User: I have a 66-residue minibinder for an AraC-family transcriptional regulator from Providencia. How does it sit?

Target: MQDLKHHQLIWSGVVCLGSSTFEELKNSVISPDYVTLCIGRQGMAVFNINFKQYALRKDDLFVLYEDTFVMLQKRSRNFIVDYIHIDKAFATDIAFVLPSSLFAFFNFQPRLSMTSAQARLFSHWYALFRYYLQERTEHGKLQLRQHLQNFFLEIANQVDHSGAIFKEERSRKAKLCWQFWSLITQHCKQQRDVKFYAKQLAITPFYLSQIVKDFFNDPPKALIDRQVVLEIKAQLERGILSIQGIADELNFEDTSYLCRYFKRHTGMTLSEFRKRKRGT

Starting binder: MEEKVRQLIELLQGLDPEAAEAVRRILDRGDVKEAMAEYHKTFVNLQERGELSDEYIRRTQFIWYQ

The two are predicted to dock like this:
Amino acid sequence: MQDLKHHQLIWSGVVCLGSSTFEELKNSVISPDYVTLCIGRQGMAVFNINFKQYALRKDDLFVLYEDTFVMLQKRSRNFIVDYIHIDKAFATDIAFVLPSSLFAFFNFQPRLSMTSAQARLFSHWYALFRYYLQERTEHGKLQLRQHLQNFFLEIANQVDHSGAIFKEERSRKAKLCWQFWSLITQHCKQQRDVKFYAKQLAITPFYLSQIVKDFFNDPPKALIDRQVVLEIKAQLERGILSIQGIADELNFEDTSYLCRYFKRHTGMTLSEFRKRKRGT
Amino acid sequence: MEEKVRQLIELLQGLDPEAAEAVRRILDRGDVKEAMAEYHKTFVNLQERGELSDEYIRRTQFIWYQ
């Protein structure tokens, strides 16, 4: 029987596993460079993972890619989780044959809730995984690789059958907001007109205004202008271009318009902003 | 990641300028991952105190997941 805290099984620095209460993650954010699998054994905890909250309860599985930002927000007194850490290079080698749907699913939602039957299957898999780590057989590394690949293929099957119901209208609206944001980053240097963006999205400016206001509580013009102001600030910080050069680079009619625009949206002049950055 | 951190700092500046400056100082040292971790910690702390609007949360998420 394995002790729950701090017990780890390590195989050549490639994989380790153990159990934890994750108390050490309170009040700190970690971003490991390894892949982590977590399965809830008892109790519950709430994590913030890449700016979203997720509960982990018994038989919930987290799949956390390398460079994920994680903070424990709260946990029940009886919370226990089993974990597996997988070295980045080994995880990449395993991932080469895995379906893209697996990665798409966990990119935005790290959690998969298992049924009791699925959890029992995982328990059998886990026991065999521990055996390969403990016995250090001649073929152990290949066995671990194939065992992990088979696990992720089974998770891919479950992801395909999870029946995650996206409300089509909300999903479409979210997609349009993603596309609008992306178009702003691509085009804000040359285009400040909402009509241009609405045309690129094949929707009316009125509809674009409605969905953007719902998502961001601002009109589309406000989002465009914020990005343009960020670009002006970036050019001022670089200090390479004259004010006329900045106006040309960002497609302003003249420097007077650029100056009025910047002051209207920031409350300060270009000169004031430039002096403050140099002095500080 | 650095560009995302810069956008997040500007968003935080409008809410908590002192916290935004703390994150900016870390970024200016070249510690991009540490700057993001500090922003994330600040985000969670503000969220727990009920100081983040739903639209602030959505903007942070859109910047991160883009």

Expert: Binder helix 3 lies across target V29, F51, F69 and M71, with its H40 hydrogen-bonding to target N48. Helix 4 also meets target F51 and reaches toward F216. All structures and binding effects here are computed, not measured in a laboratory.

User: What does H40N/R59K do?

Expert: It underperforms badly in silico, and no reliable pose emerges. Binder H40 loses the ring that rests against target V29, F51 and F69, while R59, salt-bridged to target D218, becomes lysine. Either swap could be responsible, and the parent sequence stays.

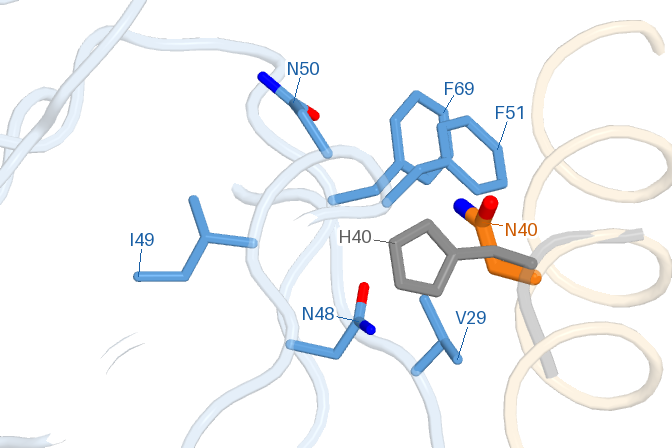
H40N, overlaid on the earlier pose near target V29, N48, F51 and F69, with the old side chain gray, the new one orange and target residues blue. Here and below, any dashes link polar atoms that lie close in one sampled model; the description keeps to bonds found in a majority of the models.

User: And K41M/V44Q?

Expert: This is a poorer predicted binder, so it is dropped. Binder M41 spreads over more target surface but gives up lysine's hydrogen bond to the N27 backbone. Q44 keeps only target M71 of valine's partners N48, M71 and Q73. The pose shifts and binder H40 loses target N48, suggesting a disturbed fit there.

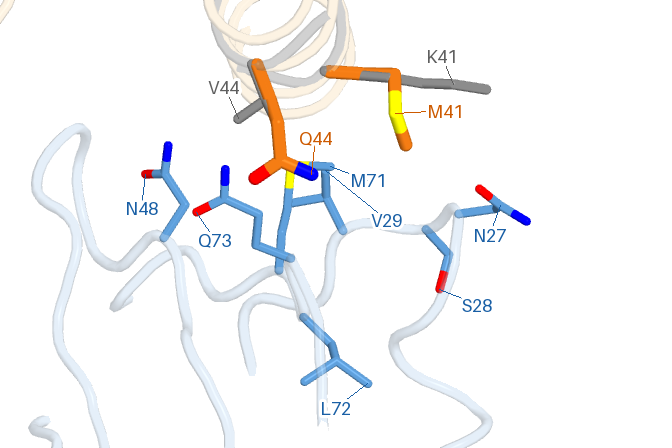
K41M and V44Q in the new pose, near target N27, V29, N48, M71 and Q73.

User: How does R29E/F43Y/W64F fare?

Expert: It outperforms in silico and becomes the parent sequence. Binder Y43 still lies against target F51, and its hydroxyl allows a new hydrogen bond to that residue's backbone. The smaller F64 keeps tryptophan's contacts with target N50, F51 and F69. Binder position 29 has no lasting contact either way. No single swap can be credited.

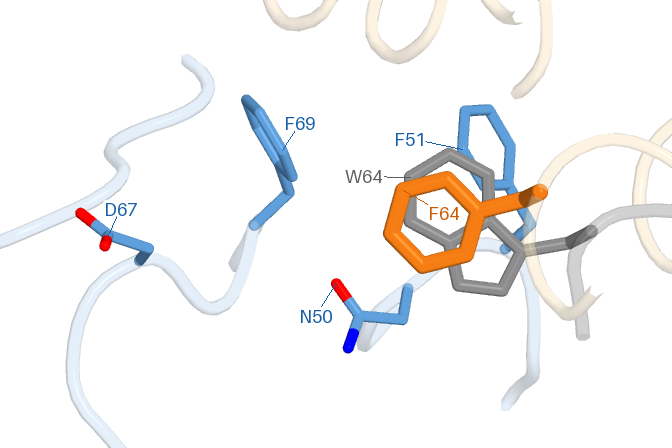
W64F beside target N50, F51 and F69.

User: What about H40Y/E55Y?

Expert: That step is far inferior by the score and is discarded. Binder Y40 gains backbone hydrogen bonds along target N48 to N50, yet binder K33 and A37 lose target F69, perhaps displaced by the larger ring. E55Y also removes a salt bridge to target R226.

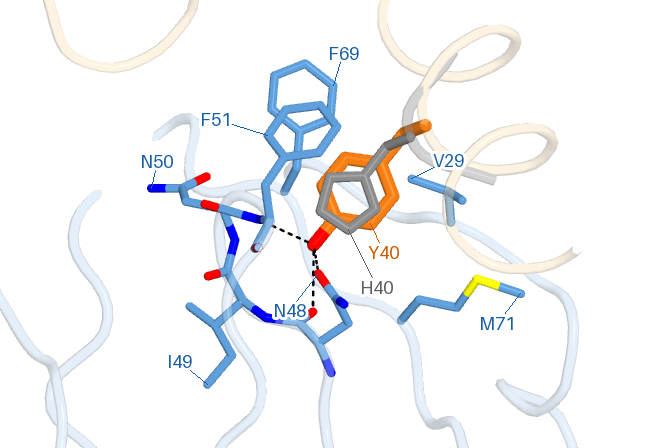
H40Y among target V29, N48, I49, N50, F51 and F69.

User: What happens with Y56F/T60V?

Expert: The pair gives a better predicted binder and carries forward. Binder V60 meets target F51 as threonine does, but with a methyl replacing the hydroxyl, which plausibly suits an aromatic neighbor. Binder position 56 stays off the target, so the contacts leave the gain unexplained.

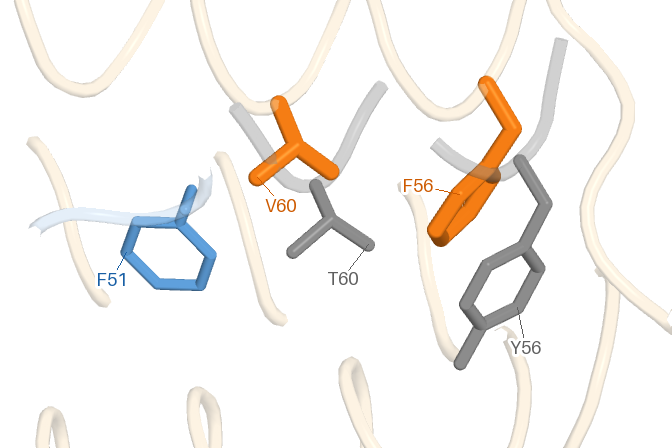
T60V and Y56F, shown with target F51.

User: And A37K/H40L?

Expert: It is superior by the score, making it the new parent sequence. Binder K37 keeps alanine's contacts with target V29 and F69 and extends to I30 and S31. L40 gives up histidine's hydrogen bonds but still fits among target V29, N48, F51 and F69. That largely greasy site may be well served by a nonpolar side chain, though the swaps aren't separated.

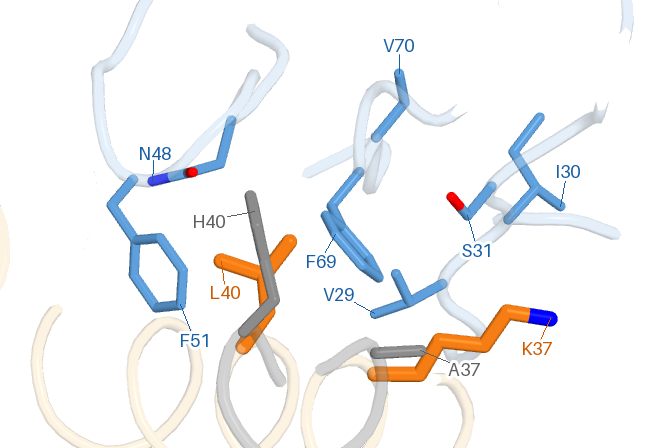
A37K and H40L against target V29, I30, S31, N48, F51 and F69.

User: How does K37T/V44A compare?

Expert: It underperforms in silico, and the parent sequence stands. Binder T37 no longer reaches target I30 or S31, while A44 keeps M71 but loses N48 and Q73. Binder K41 and Y43 lose hydrogen bonds too. Alanine may be too small to fill valine's place.

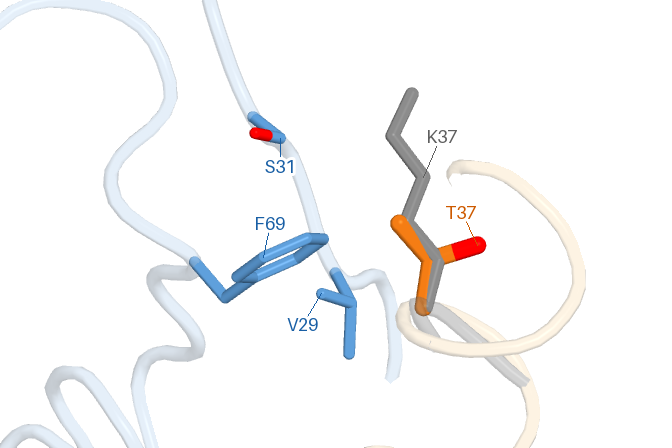
K37T in the new pose, near target V29, S31 and F69.

User: What of K37M/Y43F?

Expert: Predicted binding is about unchanged, so neither swap is kept. Binder M37 covers the same target residues as lysine, without the charge. F43 stays on target F51 without the backbone hydrogen bond. Neither that charge nor that bond appears essential.

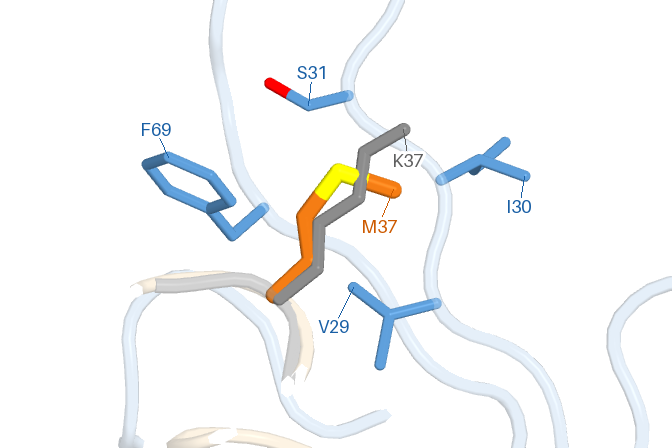
K37M in the new pose, beside target V29, I30, S31 and F69.

User: And L40P/Y65K?

Expert: This is a much poorer predicted binder, with no dependable pose, and it is set aside. Proline lacks a backbone NH and probably disrupts binder helix 3 where it meets target F51 and F69. Y65K also removes a ring lying against target N50 and K52, so the cause is uncertain.

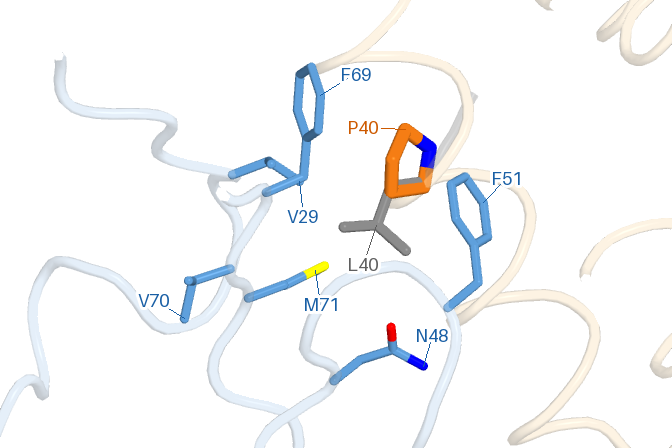
L40P, overlaid on the earlier pose near target V29, N48, F51 and F69.

User: What does K37R/E48K do?

Expert: It ties with the parent sequence in silico and isn't adopted. Binder R37 adds a hydrogen bond to target S31. Binder K48 bonds to the backbone of target Q73, which the glutamate only grazes. Such peripheral bonds may gain little over bonding to water.

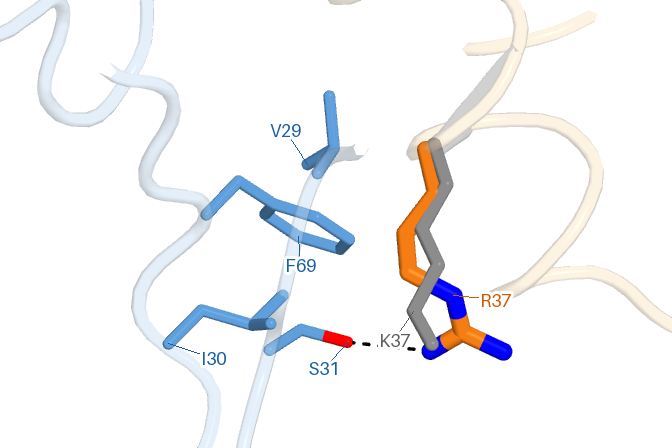
K37R beside target V29, I30, S31 and F69.

User: How about K37Y/K41R/F62M?

Expert: By the score it is inferior, so the parent sequence remains. Binder Y37 touches only target F69, and its neighbor K33 loses target S31, suggesting that the rigid ring fits this loop poorly. Binder R41 keeps target M71 but drops the N27 backbone bond. Binder position 62 has no persistent contact before or after.

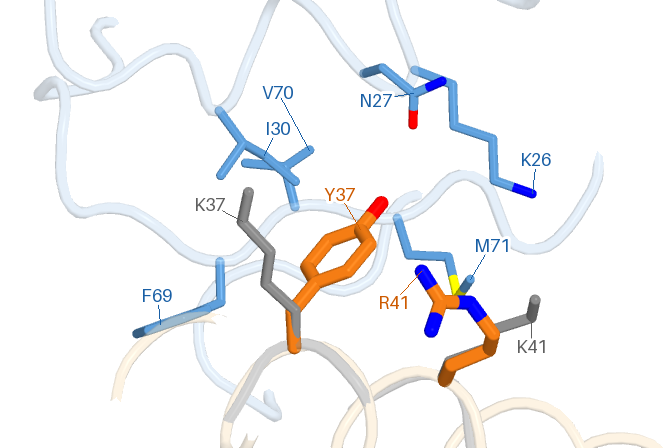
K37Y and K41R in the new pose, near target N27, I30, F69 and M71.

User: And Q47T/E48S?

Expert: The two designs are about level by the score, and the swaps are left behind. Binder T47 loses glutamine's hydrogen bond to target Q53, while S48 merely brushes target Q73, as glutamate does. This polar edge seems to contribute little.

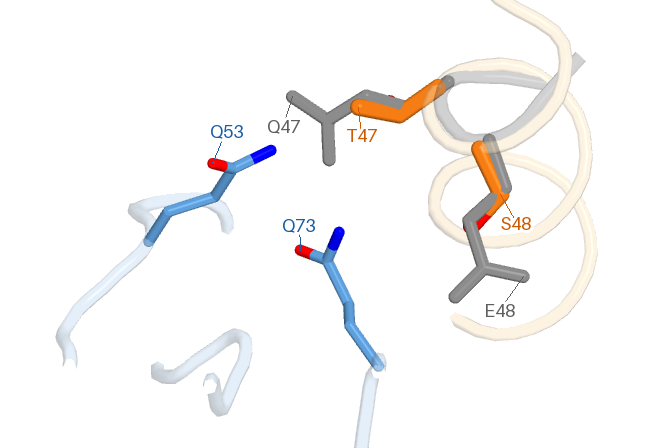
Q47T and E48S in the new pose, near target Q53 and Q73.

User: What comes of R58Q/Y65W?

Expert: It performs much the same in silico and isn't kept. Binder W65 reproduces tyrosine's contacts with target N50 and K52, including the N50 backbone bond, so either ring seems to serve. Binder Q58 only skims target N217, where arginine has no stable contact. The pose shifts and binder Y43 loses its hydrogen bond, with no evident net cost.

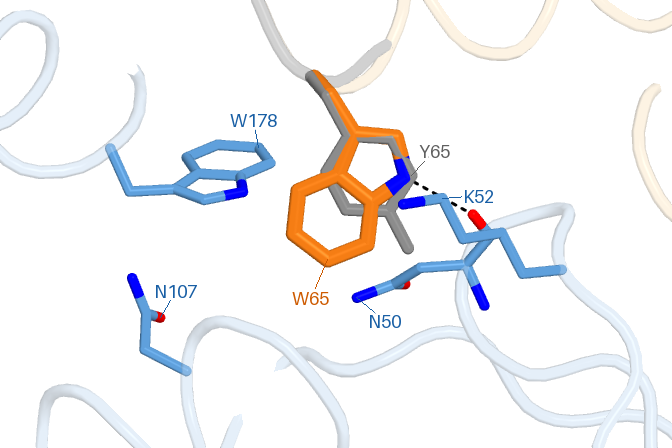
Y65W in the new pose, beside target N50 and K52.

User: And V44F/E48I?

Expert: It underperforms by a wide margin in silico and is dropped. Binder F44 touches target M71 and Q73 but loses N48, and I48 makes no lasting contact. Binder L40 also loses target N48, and K41 loses M71. The bulky ring may be propping helix 3 away from the target's strands.

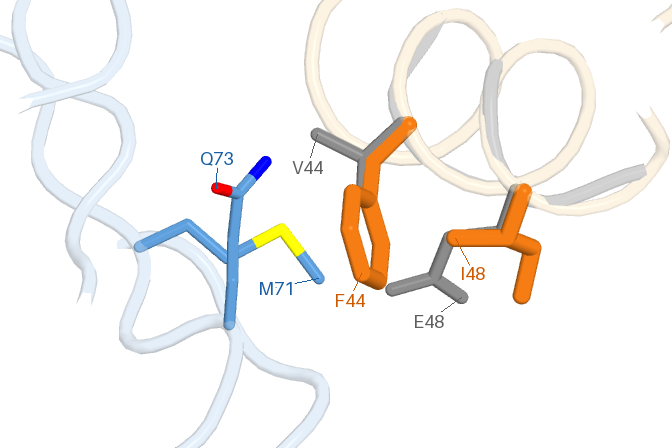
V44F and E48I in the new pose, near target M71 and Q73.

User: What about E29R/K37A?

Expert: It is an equally good predicted binder, roughly, so the parent sequence holds. Both swaps restore starting residues. Binder position 29 stays off the target, and A37 keeps target V29 and F69 while losing I30 and S31. Lysine's extra reach seems dispensable, which points to H40L as the likelier source of their joint gain.

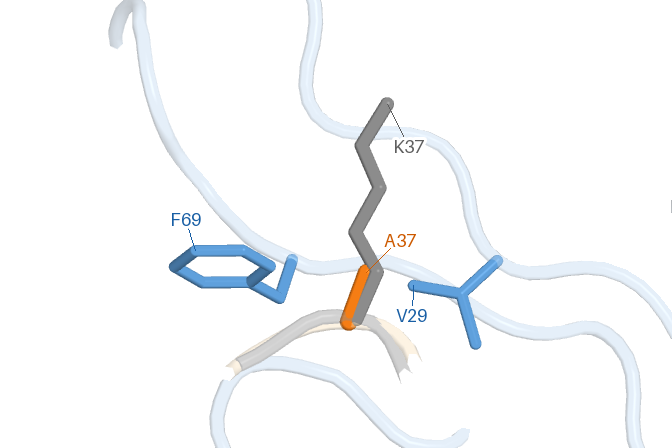
K37A in the new pose, near target V29 and F69.

User: Which design is best overall, and what does this target want?

Expert: The best carries R29E/A37K/H40L/F43Y/Y56F/T60V/W64F. It is a far better predicted binder than the start, with a confidently modelled interface.

Final binder: MEEKVRQLIELLQGLDPEAAEAVRRILDEGDVKEAMKEYLKTYVNLQERGELSDEFIRRVQFIFYQ

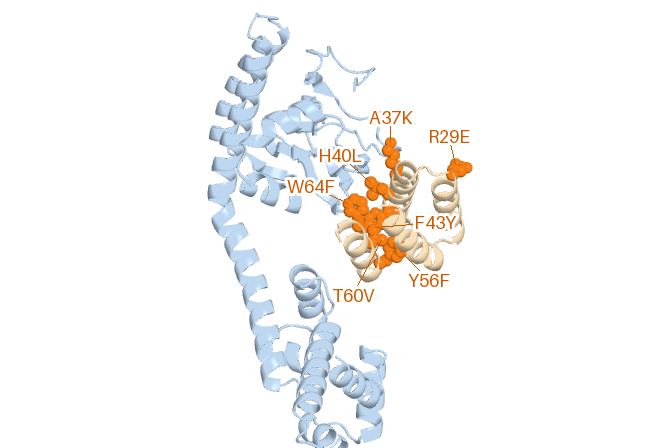
The whole final complex, with the target pale blue, the binder pale orange and side chains that differ from the start as orange spheres.

The predictions favor a mostly nonpolar face around target F51 and F69, supplied by binder M36, Y39, L40, Y43, V60 and F64. They favor leucine at binder position 40 and compact valine at 44, which spans target N48, M71 and Q73. Either phenylalanine or tyrosine serves at 43, and tyrosine or tryptophan at 65. Lysine at 41, bonded to the target N27 backbone, is present in all the leading designs.

Binder position 37 accepts alanine or a long, flexible side chain, and 47 and 48 tolerate various polar residues. The predictions disfavor designs with asparagine, tyrosine or proline at 40, glutamine, alanine or phenylalanine at 44, or tyrosine at 37, though each appears alongside other swaps. Overall, a snug fit at 40 and 44 seems to matter more than extra hydrogen bonds.